Interviewer: The target is a carboxylesterase from Pseudomonadota, with this sequence: MTLETIEIDPGETPSGSVIWLHGLGADGHDFEPIVPELNLDVPIRFVFPHAPERSVTINGGMEMRAWYDIDPGSPLSGTDDIRSSATAVQELVEVENRNGIPTNRIVLAGFSQGGVVALHLGLRAESRFAGLMALSTYVHDHEHVGNEVSFVSIDTPIFMAHGIADPMIPITRAVTSREALTALNYQVDWREYGMGHQVCPEELVDIKGFLERVLS

The starting minibinder is: NESGKYPYVSAELVMHPFLQEHAERFGELTEETKKIFKKSEERAKKITYGYGRARPKSGNPAEVYREYQRLIREEKERYLEEAREAIERMQ

The two are predicted to dock like this:
Amino acid sequence: MTLETIEIDPGETPSGSVIWLHGLGADGHDFEPIVPELNLDVPIRFVFPHAPERSVTINGGMEMRAWYDIDPGSPLSGTDDIRSSATAVQELVEVENRNGIPTNRIVLAGFSQGGVVALHLGLRAESRFAGLMALSTYVHDHEHVGNEVSFVSIDTPIFMAHGIADPMIPITRAVTSREALTALNYQVDWREYGMGHQVCPEELVDIKGFLERVLS
Amino acid sequence: NESGKYPYVSAELVMHPFLQEHAERFGELTEETKKIFKKSEERAKKITYGYGRARPKSGNPAEVYREYQRLIREEKERYLEEAREAIERMQ
Repeated sequence: MTLETIEIDPGETPSGSVIWLHGLGADGHDFEPIVPELNLDVPIRFVFPHAPERSVTINGGMEMRAWYDIDPGSPLSGTDDIRSSATAVQELVEVENRNGIPTNRIVLAGFSQGGVVALHLGLRAESRFAGLMALSTYVHDHEHVGNEVSFVSIDTPIFMAHGIADPMIPITRAVTSREALTALNYQVDWREYGMGHQVCPEELVDIKGFLERVLS
Repeated sequence: NESGKYPYVSAELVMHPFLQEHAERFGELTEETKKIFKKSEERAKKITYGYGRARPKSGNPAEVYREYQRLIREEKERYLEEAREAIERMQ
């Protein structure tokens, strides 16, 4: 079953598209309002899927939109959920392909939990994405990610952005993730901002620049 | 650098303090308080998405952000009071 999405078309033939994954407990509407703020000069289509509802252990088993379960007592327990979610997102990539947008004109983007899934799929894909945007996030099981990366993904531009004061995902997790990717020879465009777990106006300017660079 | 002064706020952060304070005051969620939480979550998301749409259109983003903070604080207090009442009815 294909994920339900919020879609924003640019009003002309798109130069490429962005599939943007929200964080824990949010939904596909969460980042929709930033699209006009980006003030893009290149026609880019945006796809914002809604994560499925699932029980979230860290939140007392509450049903919420989540890409994977988070269990503090078992940090790697969400691996199967991440794989399932990456498969579901790959189906959206295939929809974009059938609509005339090849994988190398698609950016996978994600915030927080959504960034984990975007990285998981993008680093393992058998066709290179135009870029990966990992916002306020980390690499799941960073010590072993090198065992699973695809050859073609090495050339994928990666944008990583993080708030210095992020209380939800300490910046040290993002730095460790950057170091793991750099050790595997990925090129990471790294940005830090004086903020918490959020997206700031300066970050939106940098996101515009990245998207226009990889999808122009 | 004031880049984080009037941020875009993700709904991800909105409900975390509600659950944290619930756990501190009342312990585990019950089936009734889960229902109350889901209704509160719907209202909080509406408030948060409204802020996201209003912020870039405002000539006074500080005022829009302050109003957002007030509305979310009121929603949290509403949730906590309703949860307290539901828990008391079960005792």

All structures and changes in binding here come from computation, not measurement.

What does the binder mutation E12H do?

Designer: It is expected to hurt. In the binder's first helix, E12 lies against target G23 and L24 and hydrogen-bonds to target S112 and H197. Histidine keeps these contacts and adds others, but binder P7, Y8 and A11 each give up an interaction. Fitting the ring may displace its neighbours.

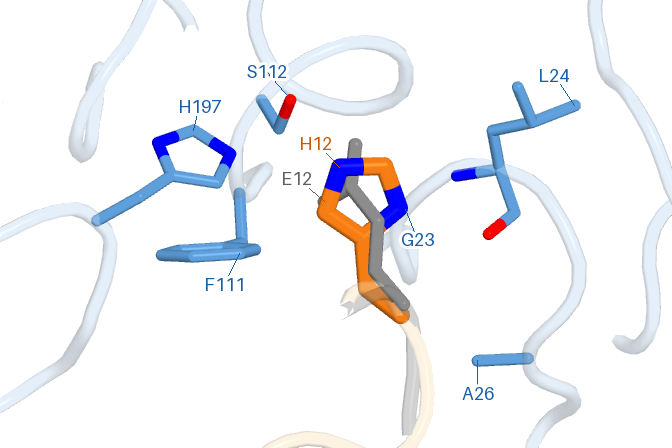
E12H near target L24, S112 and H197, with the old side chain gray, the new one orange and target residues blue. Here and below, any dashes link polar atoms that lie close in one sampled model; only those that persist from model to model count as bonds in the text.

Interviewer: And L13H, next door?

Designer: Predicted binding is essentially unchanged. Leucine rests against target M168 and H197, while histidine only grazes H197, so that hydrophobic contact seems dispensable.

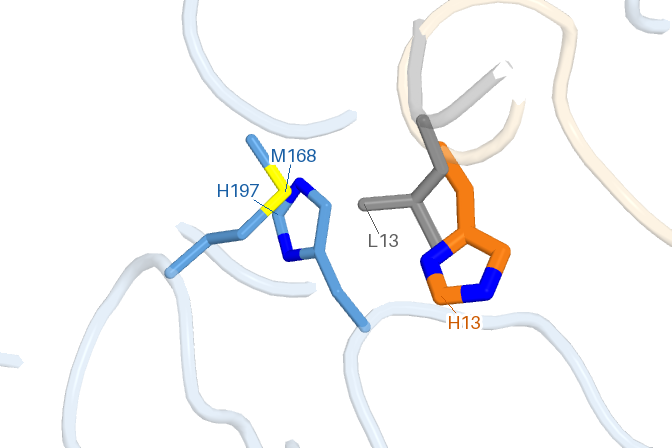
L13H beside target M168 and H197.

Interviewer: What about Y49T, in the second helix?

Designer: The modelled interface holds level. Tyrosine hydrogen-bonds to target D27 and lies along H29 and D30; threonine hardly reaches the target. A new salt bridge from binder R53 to target E32 may compensate.

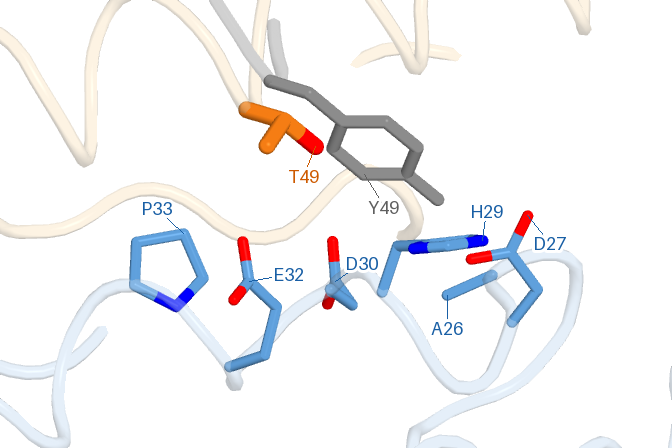
Y49T with target D27, H29, D30 and E32.

Interviewer: How does S3G fare, in the N-terminal loop?

Designer: It is expected to make little difference. Serine only brushes target P201, and glycine has no lasting contact. Binder H16 also leaves target M168, at no evident cost.

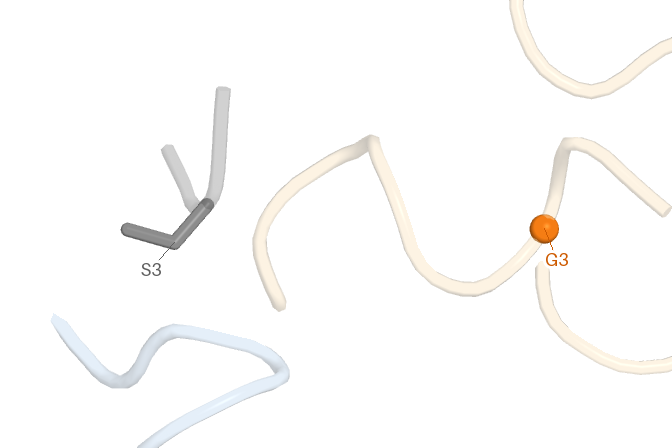
S3G, with the old binder laid onto the new pose and no target residue near enough to draw.

Interviewer: And Y8N, further along that loop?

Designer: That is predicted to destabilize the complex severely. Y8 nestles among target F31, P33, I34 and V199, hydrogen-bonding to the backbones of D30 and V199. The variant cannot be placed reliably, so its contacts are unknown, but small, polar asparagine is probably a poor match for this hydrophobic patch.

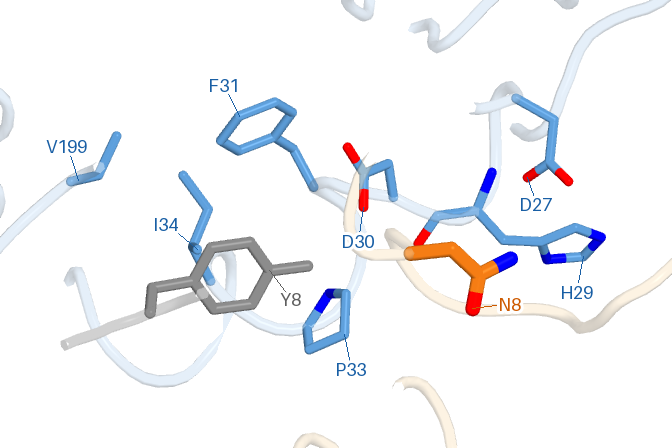
Y8N laid onto the earlier design's pose, near target D30, F31, P33, I34 and V199.

Interviewer: What happens with L13S?

Designer: Predicted binding is improved, and this design becomes the incumbent. Serine trades leucine's packing for a hydrogen bond to the backbone of target H197, while binder E12 gains contact with target M168. Since histidine shed the same packing without benefit, the new bond or the smaller size plausibly explains the gain.

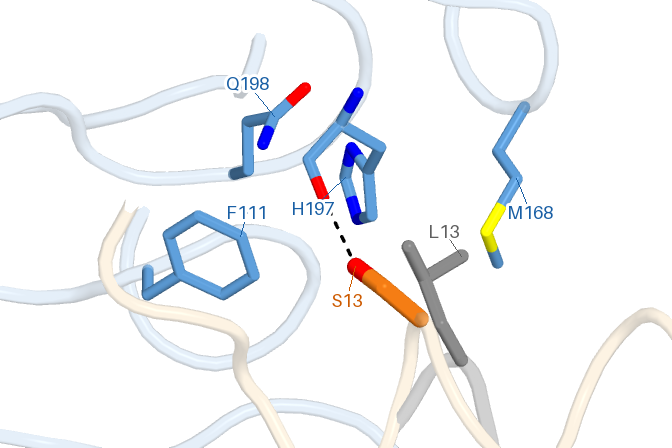
L13S with target M168, H197 and Q198.

Interviewer: With S13 carried forward, what does A11M do in the first helix?

Designer: It leaves predicted binding about the same. Alanine's contact with target A26 goes, and binder K45 loses some contacts, but the backbone at position 11 still hydrogen-bonds to target D30.

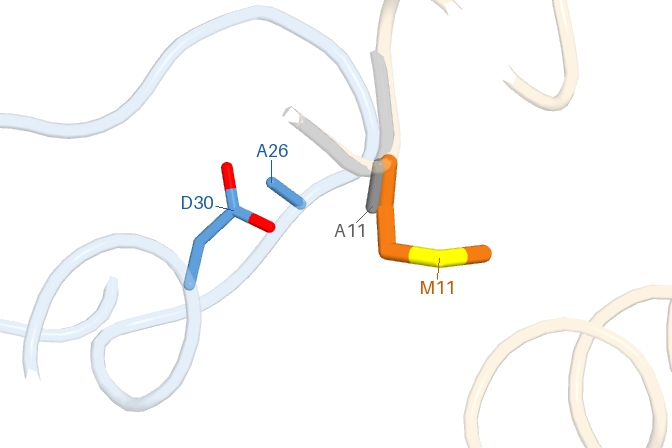
A11M beside target A26 and D30.

Interviewer: How about Y49F?

Designer: The modelled interface deteriorates sharply. Without the hydroxyl, the bond to target D27 disappears, and the ring leaves H29 and D30, just skimming E32. Threonine lost that bond harmlessly in the starting design, so the bond alone is no explanation. An unanchored ring may be harder to accommodate than a small residue.

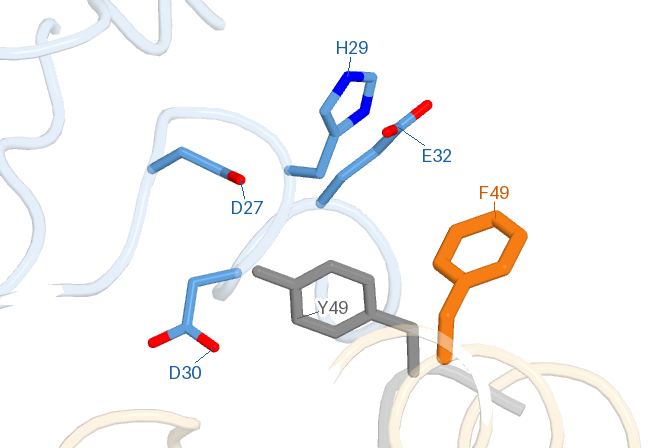
Y49F with target D27, H29, D30 and E32.

Interviewer: And H16F, in the first helix?

Designer: No real change is predicted. Either ring lies against target M168, and an added contact between binder L29 and target N59 brings no clear benefit.

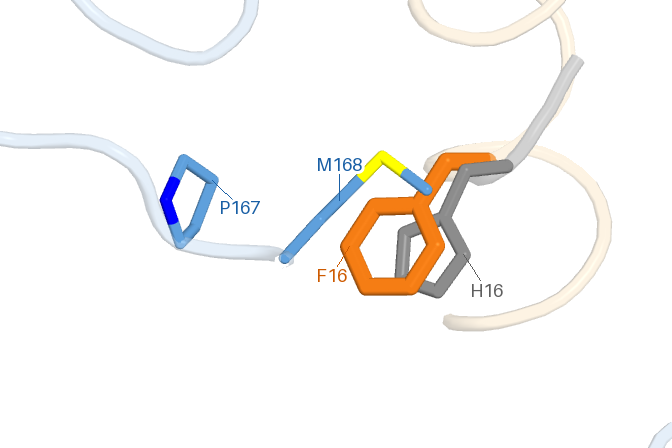
H16F near target P167 and M168.

Interviewer: What does A11G do?

Designer: It is expected to hurt badly. The backbone bond to target D30 survives, but contact with target A26 goes, as does binder S10's bond to D30. Methionine also lost A26 without penalty, so the likelier cause is glycine loosening the helix, which alanine and methionine both support.

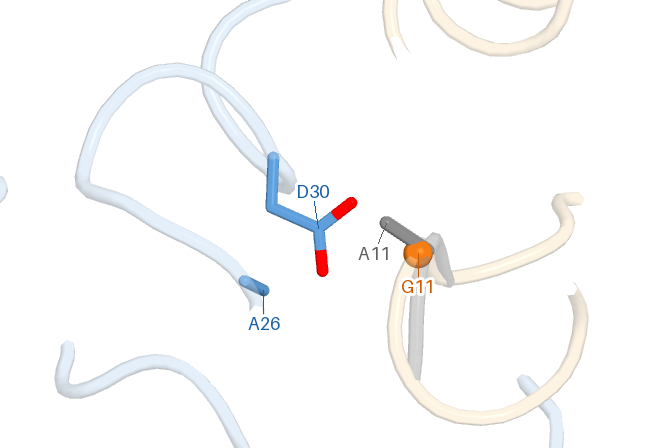
A11G beside target A26 and D30.

Interviewer: What about Y8R?

Designer: Predicted binding is greatly reduced. Arginine forms a salt bridge with target E37 and still touches V199, but abandons D30, F31, P33 and I34. Binder S13 also loses its bond to target H197. New charge pairs, here and elsewhere, apparently cannot replace the seated aromatic ring.

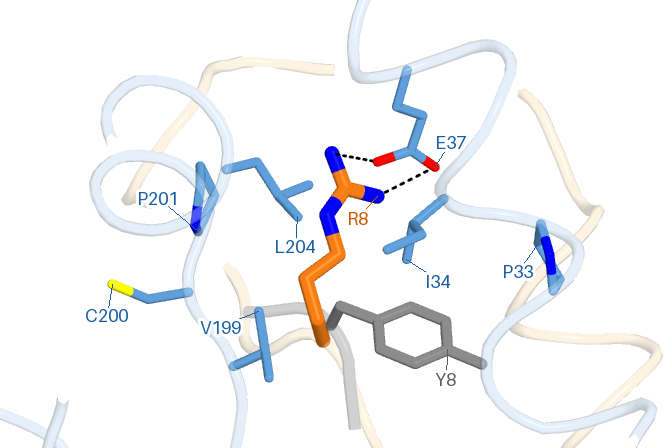
Y8R with target P33, I34, E37 and V199.

Interviewer: And K38N, in the second helix?

Designer: This mutation is predicted to destabilize the complex strongly. Lysine runs along target M62 and hydrogen-bonds to the backbone of E63. Asparagine scarcely meets either, probably because it is too short.

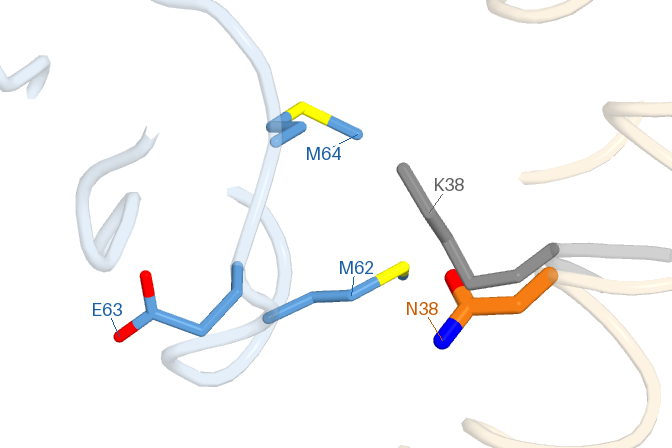
K38N near target M62, E63 and M64.

Interviewer: How does P56G fare, in the loop after that helix?

Designer: The modelled interface improves, making this the incumbent. Proline sits against target E37; glycine makes no stable contact, but binder R55 now lies against E37, its salt-bridge partner. A more flexible loop may let the arginine settle.

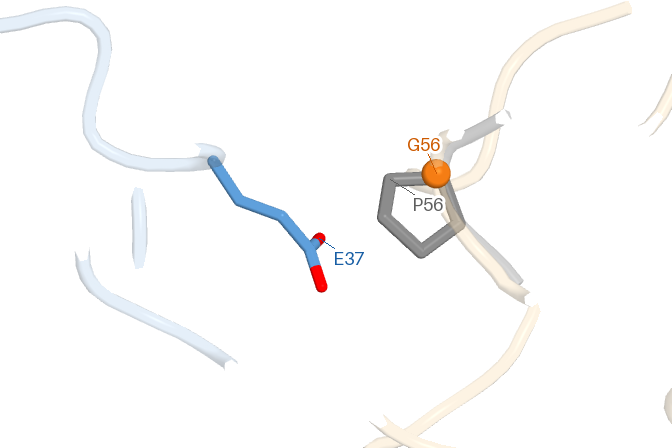
P56G beside target E37.

Interviewer: On the L13S/P56G design, what does S10V do?

Designer: Predicted binding stays level. Just before the first helix, both serine and valine touch target F31 and F111. A more hydrophobic residue might seem suited to those rings, but it offers no clear advantage.

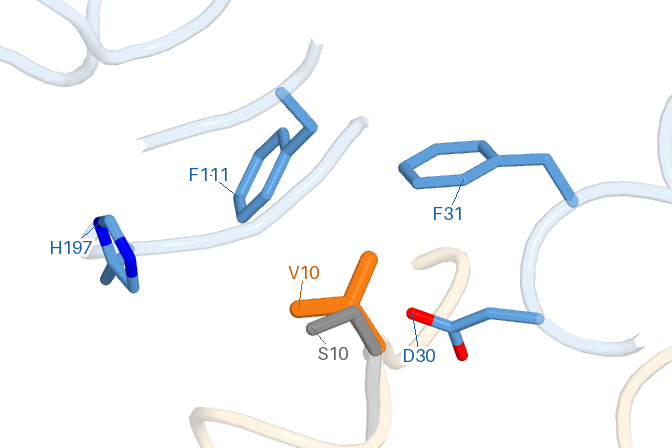
S10V with target D30, F31 and F111.

Interviewer: And R53I, in the second helix?

Designer: It is expected neither to help nor to hurt. Isoleucine keeps arginine's contact with target P33, which needs no charge. Binder Y49 shifts from target D27 and D30 toward E32 and P33, again suggesting that its hydrogen bond is replaceable.

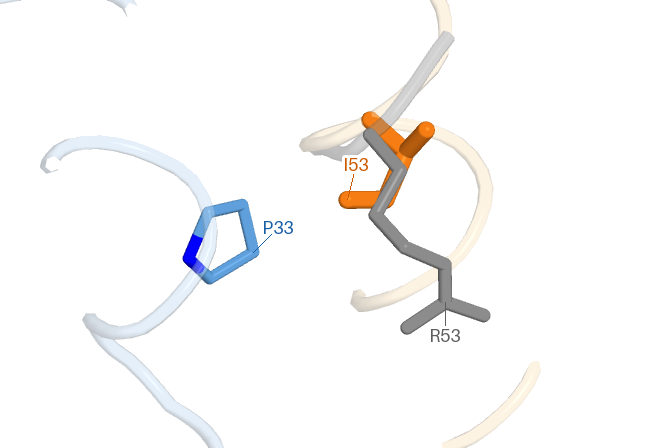
R53I beside target P33.

Interviewer: What about K34G, earlier in that helix?

Designer: Predicted binding is reduced. Lysine hydrogen-bonds to the backbone of target G60 and leans on M62. Glycine retains only a faint touch on M62 and may also weaken the helix.

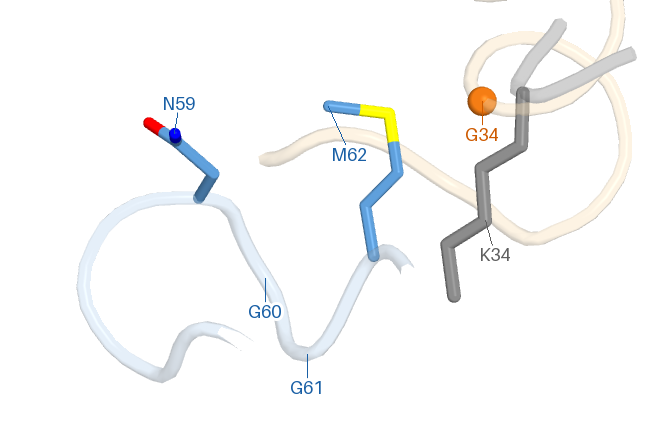
K34G near target G60 and M62.

Interviewer: What happens with S3A?

Designer: The modelled interface is much the same. Serine has no persistent target contact in the incumbent, and alanine merely grazes target P201, as fits a peripheral position.

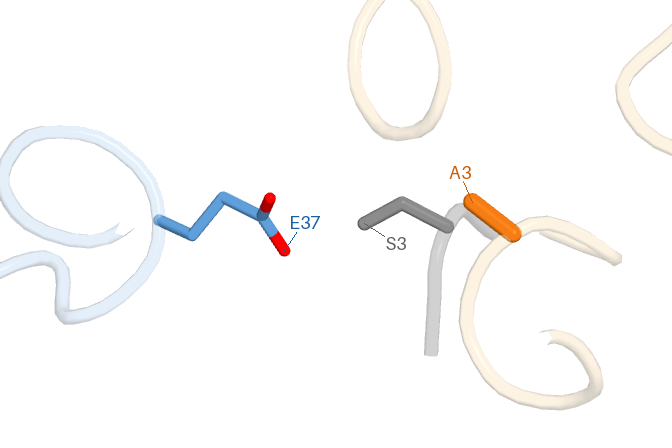
S3A with target E37.

Interviewer: And H16F, now that G56 is present?

Designer: Once more, predicted binding is unchanged. Phenylalanine preserves the contact with target M168. Binder V9 and K34 gain packing against target Q198 and G60, respectively, to little effect.

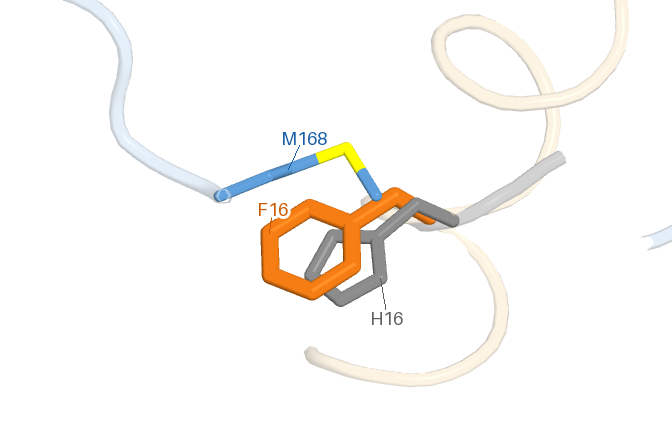
H16F beside target M168.

Interviewer: Which design ranks highest overall?

Designer: L13S/P56G, whose predicted binding is far better than the starting design's, with a confidently modelled interface. Its sequence is: NESGKYPYVSAESVMHPFLQEHAERFGELTEETKKIFKKSEERAKKITYGYGRARGKSGNPAEVYREYQRLIREEKERYLEEAREAIERMQ

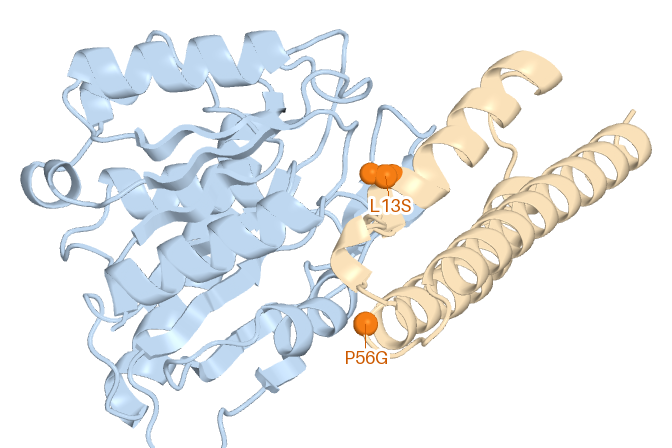
The whole final complex, with the target pale blue, the binder pale orange and the L13S/P56G positions as orange spheres.

Interviewer: So what does this target want from a binder?

Designer: The predictions favor tyrosine at binder position 8, combining hydrophobic contact around target F31 and I34 with hydrogen bonding to D30. In the first helix, they favor alanine or methionine at 11, glutamate at 12 to bond with target S112 and H197, and a small serine at 13 to reach the H197 backbone.

In the second helix, they favor long lysines at 34 and 38, which lie against target M62 and bond to nearby backbone. Tyrosine at 49 suits the polar patch around target D27, though threonine is tolerated in the starting design. Glycine is preferred to proline at 56, beside the salt bridge from binder R55 to target E37.

Binder positions 3, 10, 16 and 53 accept the substitutions tried. The predictions argue against asparagine or arginine at 8, glycine at helical positions 11 and 34, histidine at 12, asparagine at 38 and phenylalanine at 49. Extra contacts are not expected to help when they come at the expense of the main anchors.